# Side-chain replacements in a nanobody against a Myxococcus DUF2378 protein

The target was a DUF2378 family protein from Myxococcus, possibly a single domain of it.

Target sequence: METLEPKLVQGVTIQGLFDIALKERLSEGAWRALSAGGLDRSRPVRPTYPVATWLRWQNIVLRDLWPDAPLDEAWRRLGHTVMEGLLATVLGRMLGVGARALGPQFALAKLDHAFPGTGNYIRSHVRPVAPCRAELWLSDLNDRPTYYVGVLEAVLLLAGATSPRCTLLCREGDSGTYLLEWSV

Starting nanobody: DVQLVESGGGLVQPGGSLRLSCAASGRTDSIVIVGWFRQAPGKAREFVVAIINQGETVDAVSLEGRFTISRDNAKNTVYLQINSLRPEDTAVYYCASLTVGSTSSDSWFSFFDYWGQGTLVTVSS

Structure prediction before any mutation:
């Protein structure tokens, strides 16, 4: 098992979401469910967390925040919220300065499995199409295609784009390809 | 390519101070951010402080302002001043840079392209 790579997400992403973005937005019931599911806010955030645990926590959050929204829209909003929290962390602020300096095309090219918003198991590939258009392939969406719509919209805004638009073009197995369009 | 060389590490006593240097060479005009990271034995590498070309700095709030970054443009060198040293500050300190146009990555922070070899800071108790 130690030679197998468990699927992990970065602790800074958890910190941003629960300690910053959602600090006063969840019901008491949701906080209790998260605690029963292993979220321990009395201790320092771990460096990484299993993706299965992360997905379980995400489901609790989206059901609490947007119980009446269509599931796809709830996932998109969660993608925005996760990025809001991440970008408010010290690491996220540094990433924002860098992404702005690079601009959208090059910032997208920096996304990979080590980016805090994705996880150690995600591979990505960007194909520039036009100055303000690109295609992005992600290797594993964990069956949350619109979560990544929200994440990618936030990444484009971070990189200095305006009016971001992210459209799922196709899925193949666990993977998906997105069309990204924006203005400067 | 950019090459980064850290220096200034060593053995210090609690409450002391230390100044680390990160000398950059090569295509230094492509550097956007220089940051300091540290890694204690058996722990993940963590962010300390960074400076951008325009001079703005970003630091880890958990370090209580004890770490200050500065830059000498004439020498292409970035400094890390560490004050009020504690045993928990014992770590290898790394300098890293984000440059325009590079995509290489071997770290949890693929955002940074080039890394120095590190300099050891030991705080004796």
């Amino acid at each position: 098992m130690e030679t197998l790579e468990p699927k992990l997400v970065q602790g800074v992403t958890i910190q941003g979401l629960f300690d910053i973005a959602l600090k006063e937005r969840l019901s008491e019931g949701a906080w209790r469910a998260l605690s029963a599911g292993g979220l321990d806010r009395s201790r320092p955030v771990r460096p990484t967390y299993p993706v299965a645990t992360w997905l379980r926590w995400q489901n609790i959050v989206l059901r609490d925040l947007w119980p009446d929204a269509p599931l796809d829209e709830a996932w998109r909003r969660l993608g925005h919220t996760v990025m809001e929290g991440l970008l408010a962390t010290v690491l996220g602020r540094m990433l924002g300065v860098g992404a702005r300096a690079l601009g959208p095309q090059f910032a997208l090219a920096k996304l990979d499995h080590a980016f805090p918003g994705t996880g150690n198991y995600i591979r990505s590939h960007v194909r520039p199409v036009a100055p303000c258009r690109a295609e992005l392939w992600l290797s594993d969406l964990n069956d949350r295609p619109t979560y990544y719509v929200g994440v990618l919209e936030a990444v484009l805004l971070l990189a200095g784009a305006t009016s971001p638009r992210c459209t799922l073009l196709c899925r193949e197995g666990d993977s998906g390809t997105y069309l990204l369009e924006w203005s400067v | 390519d950019v090459q980064l060389v850290e220096s200034g590490g060593g053995l210090v006593q609690p409450g002391g101070s230390l100044r680390l240097s990160c000398a950059a060479s090569g295509r230094t005009d492509s550097i956007v951010i220089v940051g300091w990271f540290r890694q204690a034995p058996g722990k993940a590498r963590e962010f300390v402080v960074a400076i951008i070309n325009q001079g703005e700095t970003v630091d880890a709030v958990s370090l209580e302002g004890r770490f200050t970054i500065s830059r000498d443009n004439a020498k292409n060198t970035v400094y890390l001043q560490i004050n009020s040293l504690r045993p928990e500050d014992t770590a290898v300190y790394y300098c890293a840079s984000l440059t325009v146009g590079s995509t290489s990555s071997d770290s949890w922070f693929s955002f940074f392209d080039y890394w120095g070899q590190g300099t050891l800071v030991t705080v004796s108790s």

All structures and binding effects here were computed, and none was measured. Residues are numbered sequentially along each chain, without an antibody numbering scheme.

The starting nanobody lay against a largely hydrophobic helical surface of the target. Its framework residues Phe37 and Phe47 covered target Met94, while Ile33 in CDR1 and Ile52 in CDR2 met target Val97. CDR3 supplied packing through Leu98, Trp108, Phe111 and Phe112, and a salt bridge from Asp113 to target Lys110.

A script chose the replacements. Each mutant was compared with the parent sequence, meaning the best design up to that point.

## 1. E56I+S110L

Binder Glu56 in CDR2 had no stable target contact, and Ser110 in CDR3 grazed target Lys110 and Ala114. The predicted interface for E56I+S110L was likely worse than that of the parent sequence. The mutant could not be placed reliably, so the cost of losing two polar side chains could not be assigned to either.

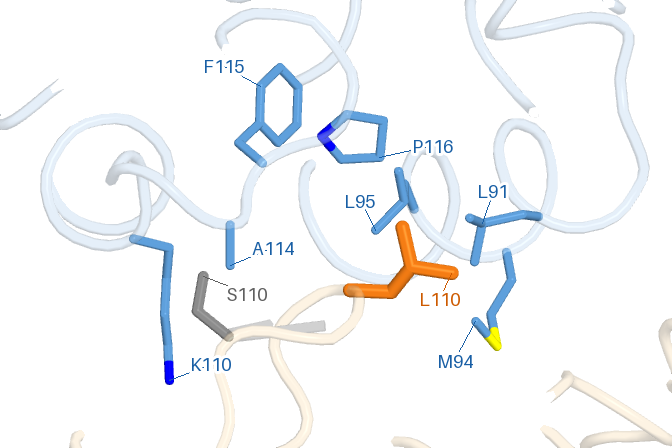
S110L overlaid on the parent pose near target Lys110 and Ala114, with the old side chain gray, the new one orange and target residues blue. Only one of the repeated predictions is pictured each time, with dashes for its possible hydrogen bonds; only those that persist from model to model count as bonds in the text.

## 2. D59L+F112N

Binder Asp59 in CDR2 brushed target Val90, and Phe112 rested on target Met94. With D59L+F112N in place, predicted binding fell. No dependable pose emerged. A polar amide may suit methionine poorly, though D59L could also have contributed.

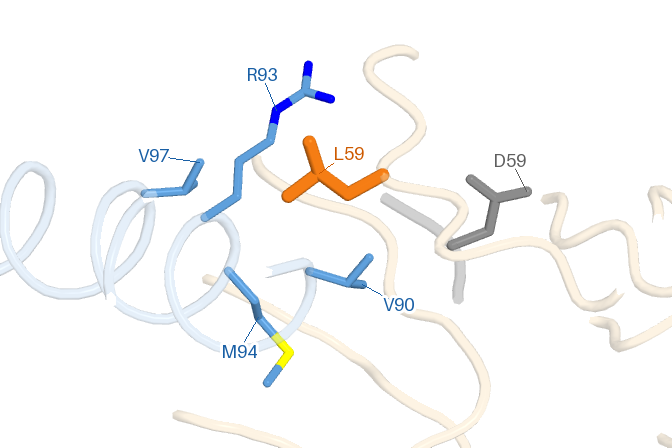
D59L overlaid on the parent pose near target Val90 and Arg93.

## 3. S110G

Binder Ser110 lay at the fringe of target Lys110 and Ala114. If tested, S110G would be expected to come out level with the parent sequence. Glycine kept a faint contact with Ala114, suggesting that the serine hydroxyl added little. The starting design remained the parent.

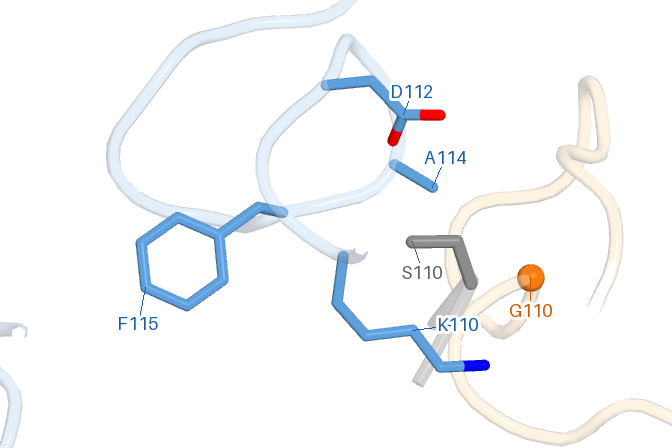
S110G beside target Lys110 and Ala114.

## 4. F112N+D113F

Binder Phe112 covered target Met94, and Asp113 paired with target Lys110. The modelled interface for F112N+D113F was likely poorer than the parent's. Its placement was uncertain. Removing both a greasy contact and a charge pair was a plausible cause, but their effects were not separated.

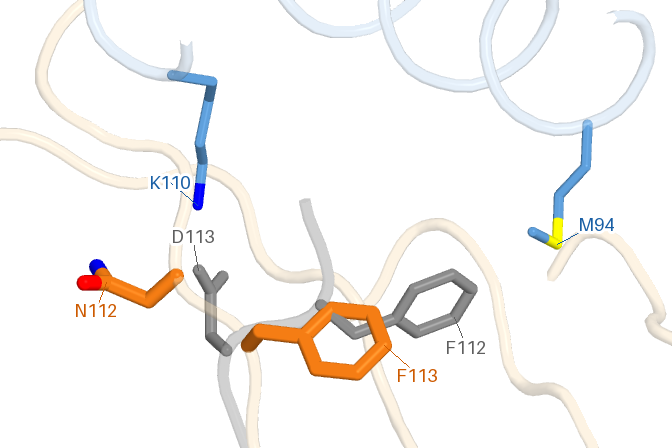
F112N+D113F overlaid on the parent pose near target Met94 and Lys110.

## 5. W108F+F112L

Binder Trp108 lay against target Gln10, Thr48 and Asn120, and Phe112 against Met94. With W108F+F112L in place, computed binding dropped. No trustworthy pose was found. Both side chains became smaller, and phenylalanine lacks tryptophan's hydrogen-bond donor, but the cause stayed unresolved.

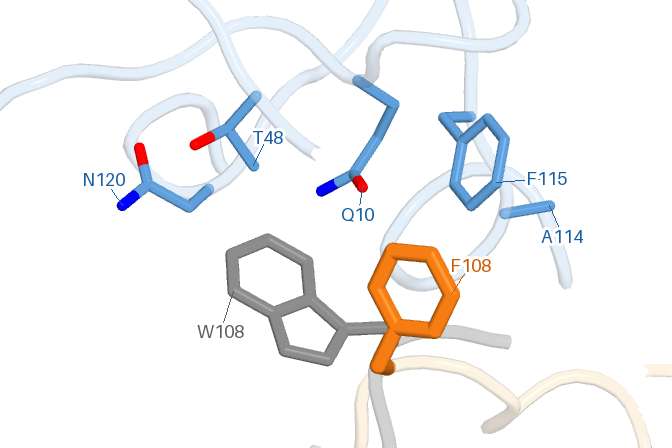
W108F near target Gln10, Thr48 and Asn120.

## 6. F111M

Binder Phe111 nestled among target Leu95, Gly98, Leu102 and Lys110. In a test, F111M would be expected to trail the parent sequence. The mutant had no well-defined position on the target. Methionine is also hydrophobic, so its flexible, unbranched shape may have been the drawback.

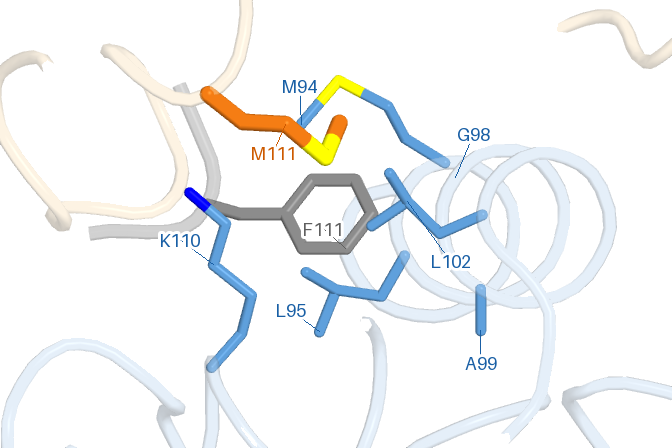
F111M among target Leu95, Gly98, Leu102 and Lys110.

## 7. S107N+F109L

Binder Ser107 and Phe109, both in CDR3, only skimmed target Ala114. The predicted interface for S107N+F109L was likely weaker than the parent's. The binding geometry became uncertain. Such light contacts did not explain the loss, which may have involved the shape of the loop.

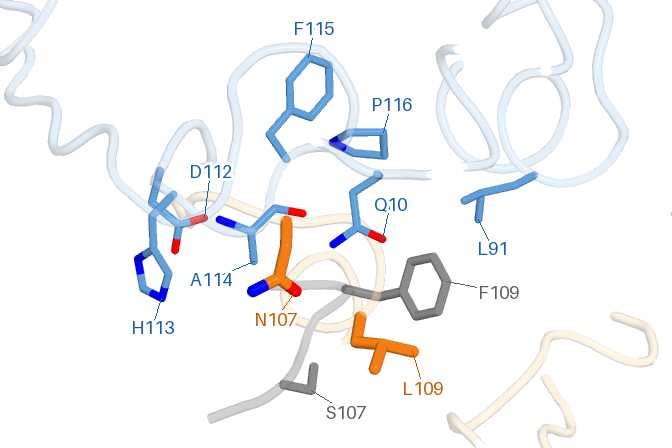
S107N+F109L overlaid on the parent pose near target His113 and Ala114.

## 8. S110Q+F111L

Binder Ser110 was peripheral, while Phe111 occupied the patch around target Leu95 and Leu102. With S110Q+F111L in place, predicted binding declined. Again there was no reliable pose. Either the bulkier glutamine or a poorer fit of leucine could have been responsible.

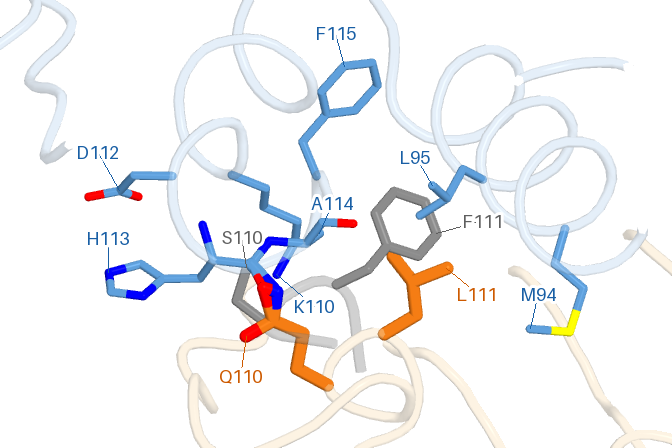
S110Q+F111L near target Leu95, Lys110 and Ala114.

## 9. I52S

Binder Ile52 in CDR2 pressed on target Val97. If tested, I52S would be expected to come out ahead of the parent sequence. Serine only grazed target Val97 and Ala101, but other binder residues gained contacts. Val32 reached target Leu102, and Glu56 lay against target Val97 and formed a salt bridge with Arg100. The smaller side chain probably let the neighboring loops settle closer to the helix. I52S was carried forward.

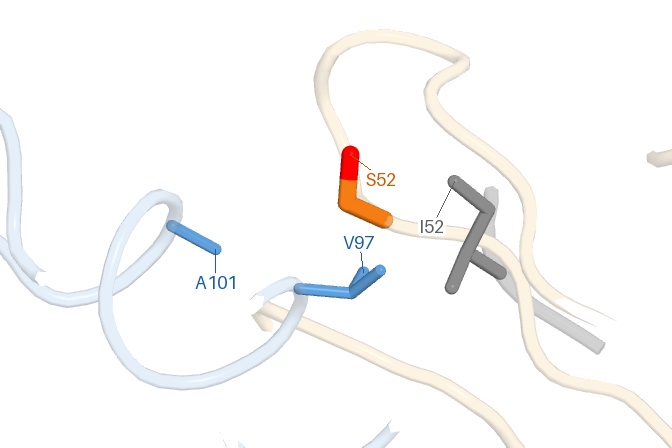
I52S beside target Val97 and Ala101.

## 10. F112L

Binder Phe112 still sat on target Met94. The computed interface for F112L was likely equal to the parent's. Leucine kept that contact, although binder Phe111 lost its packing on target Gly98 and Ala114. In this background, a nonpolar side chain seemed sufficient without a ring. The replacement was not kept.

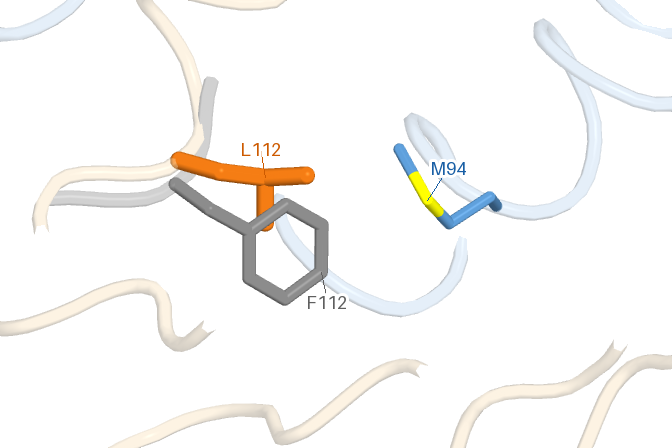
F112L against target Met94.

## 11. F111I

Binder Phe111 now touched target Met94, Leu95, Gly98, Leu102 and Ala114. With F111I in place, predicted binding stayed level. Isoleucine packed only on Leu95, so the contacts did not explain the tie. Its rigid, branched shape may have served better than methionine's, or I52S may have made the site more forgiving. Phe111 stayed.

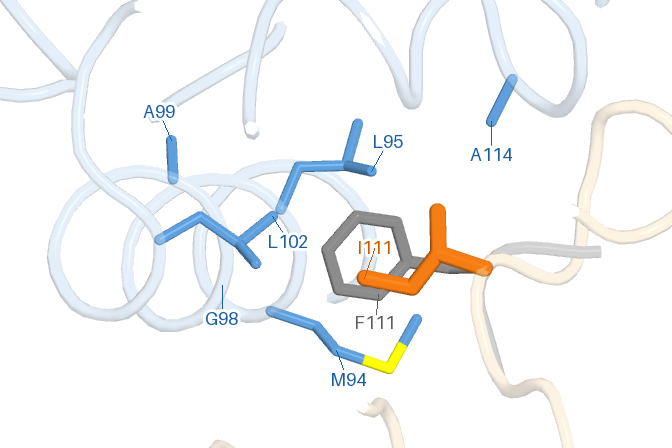
F111I near target Met94, Leu95 and Leu102.

## 12. V100T

Binder Val100 in CDR3 leaned on target Phe106. In a test, V100T would be expected to outperform the parent sequence. Threonine preserved that packing, and binder Thr99 and Gly101 gained backbone hydrogen bonds to target Lys110, while Phe111 lost contact with target Gly98. Threonine has valine's shape with a hydroxyl in place of one methyl, which may have favored a loop conformation facing the lysine. V100T joined I52S in the parent.

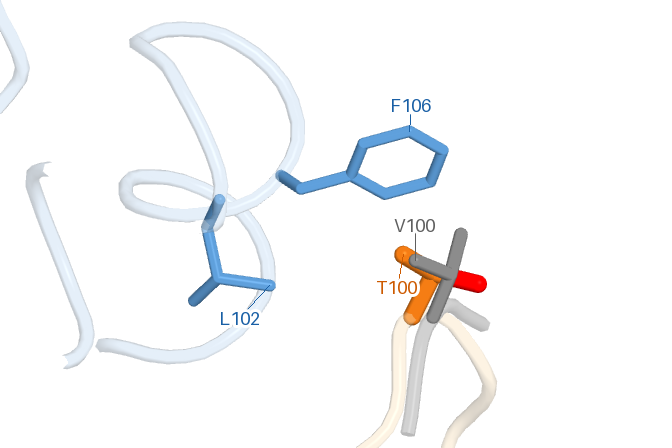
V100T beside target Leu102 and Phe106.

## 13. T103R

Binder Thr103 in CDR3 made a backbone hydrogen bond to target His113. The modelled interface for T103R was likely on a par with the parent's. Arginine formed a salt bridge with target Asp112 instead. One polar contact apparently offset the other, and the parent was unchanged.

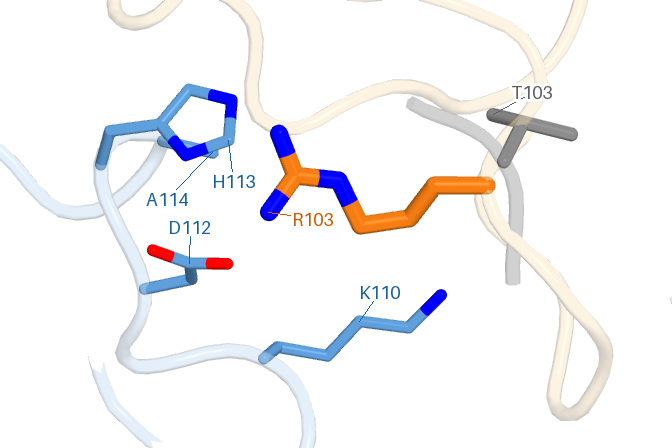
T103R near target Asp112 and His113.

## 14. S105V+W108H

Binder Ser105 brushed target His113, and Trp108 now lay on target Gln10 and Leu91. With S105V+W108H in place, computed binding held steady. Valine remained marginal. Histidine packed against target Asp112, Gly119 and Asn120, hydrogen-bonding to Arg123 and the backbones of Asp112 and Gly119. Binder Phe109 also reached target Gly119 and Asn120. The loop seemed to have found a comparable, more polar seat. Neither replacement was retained.

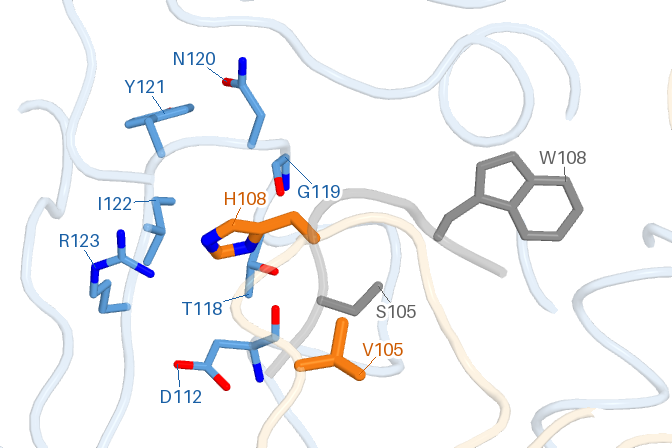
S105V+W108H near target Asp112, Gly119 and Arg123, with the old binder overlaid on the new pose.

## 15. I33L+G101D

Binder Ile33 packed against target Val97 and Gly98, and Gly101 made a backbone hydrogen bond to target Lys110. If tested, I33L+G101D would be expected to finish ahead of the parent sequence. Leucine only skimmed target Met94, Val97 and Gly98, aspartate kept the hydrogen bond, and binder Phe111 regained target Gly98. Leucine may have made room, or aspartate may have steadied the loop near the positive lysine. Neither was tried alone, and both were carried forward.

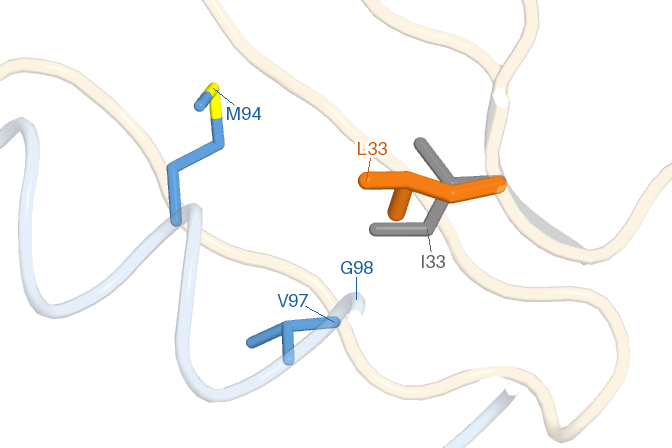
I33L beside target Met94, Val97 and Gly98.

## 16. S110G

In the new parent, binder Ser110 lightly touched target His113 and Ala114. The predicted interface for S110G likely matched the parent's. Glycine still grazed His113, while binder Trp108 lost target Gly119 and Asn120, and Phe109 lost target Gln10. These outlying contacts appeared to be dispensable. Serine was retained.

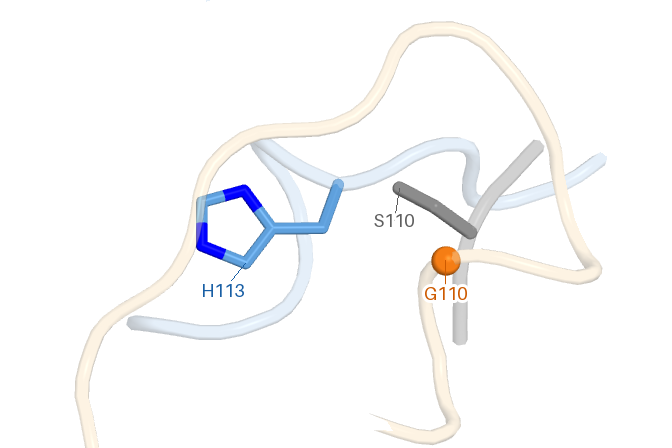
S110G beside target His113.

## 17. F109Y

Binder Phe109 rested on target Gln10 and shared a backbone-to-backbone hydrogen bond with target His113. With F109Y in place, predicted binding was about the same. Tyrosine held no lasting target contact, so the contacts offered no explanation for the tie. The parent stood.

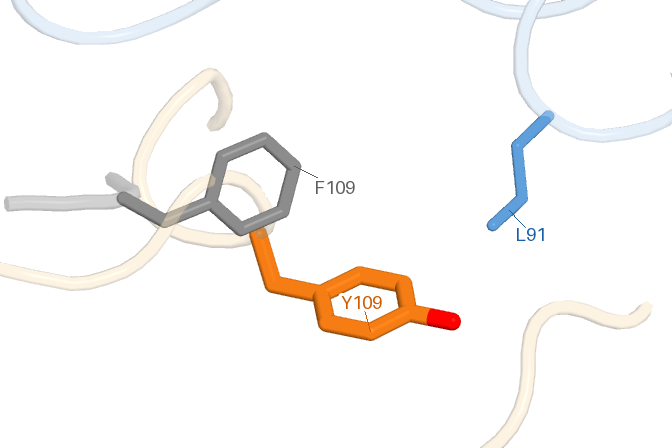
F109Y near target Leu91, with the old binder overlaid on the new pose.

## 18. L98F

Binder Leu98 fitted against target Gly98, Leu102 and Lys110. In a test, L98F would be expected to fall behind the parent sequence. Phenylalanine kept Leu102 and Lys110 but lost Gly98. Binder Thr99 and Asp101 lost their hydrogen bonds to target Lys110, and Thr100 left target Phe106. New contacts from binder Leu33, Ser104 and Trp108 to target Val97, His113 and Leu91, respectively, did not compensate. The larger ring probably displaced the start of CDR3, and leucine was kept.

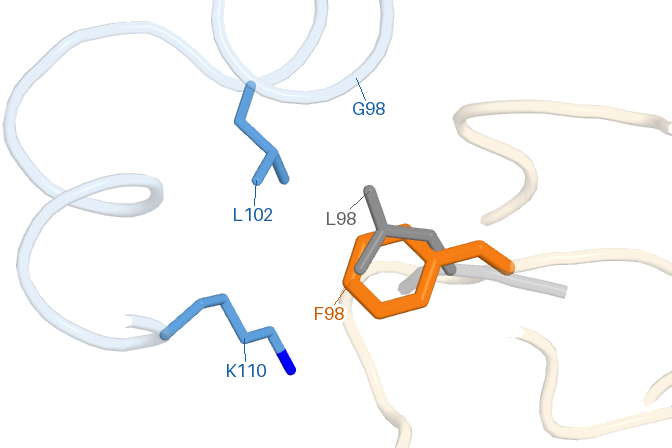
L98F among target Gly98, Leu102 and Lys110.

## The resulting design and what the target favors

The best design came from mutant 15 and carried I33L+I52S+V100T+G101D. It was predicted to bind far better than the starting nanobody, with a confidently modelled interface.

Final sequence: DVQLVESGGGLVQPGGSLRLSCAASGRTDSIVLVGWFRQAPGKAREFVVAISNQGETVDAVSLEGRFTISRDNAKNTVYLQINSLRPEDTAVYYCASLTTDSTSSDSWFSFFDYWGQGTLVTVSS

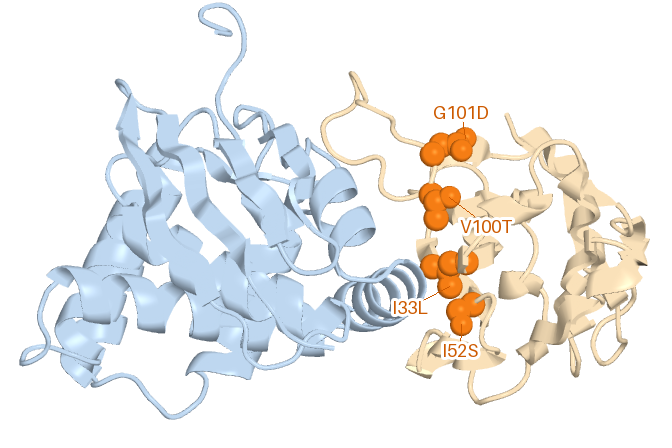
The final complex, with the target pale blue, the binder pale orange and side chains that differ from the start as orange spheres.

The predictions favored nonpolar cover for the target's helical surface from Val90 to Leu102. Binder Val32, Phe47, Val58, Leu98, Phe111 and Phe112 provided it. With Ser52 present, isoleucine at 111 or leucine at 112 was tolerated without gain. Small, polar serine was preferred to isoleucine at 52, and came with a salt bridge from binder Glu56 to target Arg100.

Target Lys110 was the main polar anchor, meeting the backbones of binder Thr99 and Asp101 and the carboxylate of Asp113. The favored arrangement had leucine at binder position 98 and threonine at 100, against target Phe106, with Leu33 and Asp101 supported only as a pair. Farther along CDR3, binder Ser105, Trp108 and Phe109 met the region around target His113 and Gln10, where several replacements brought no net change.

The predictions argued most directly against phenylalanine at binder position 98 and methionine at 111. Asparagine at 112, bulkier residues at 110 and loss of the acids at 56, 59 or 113 also warrant caution, though each appeared only in unfavorable double mutants.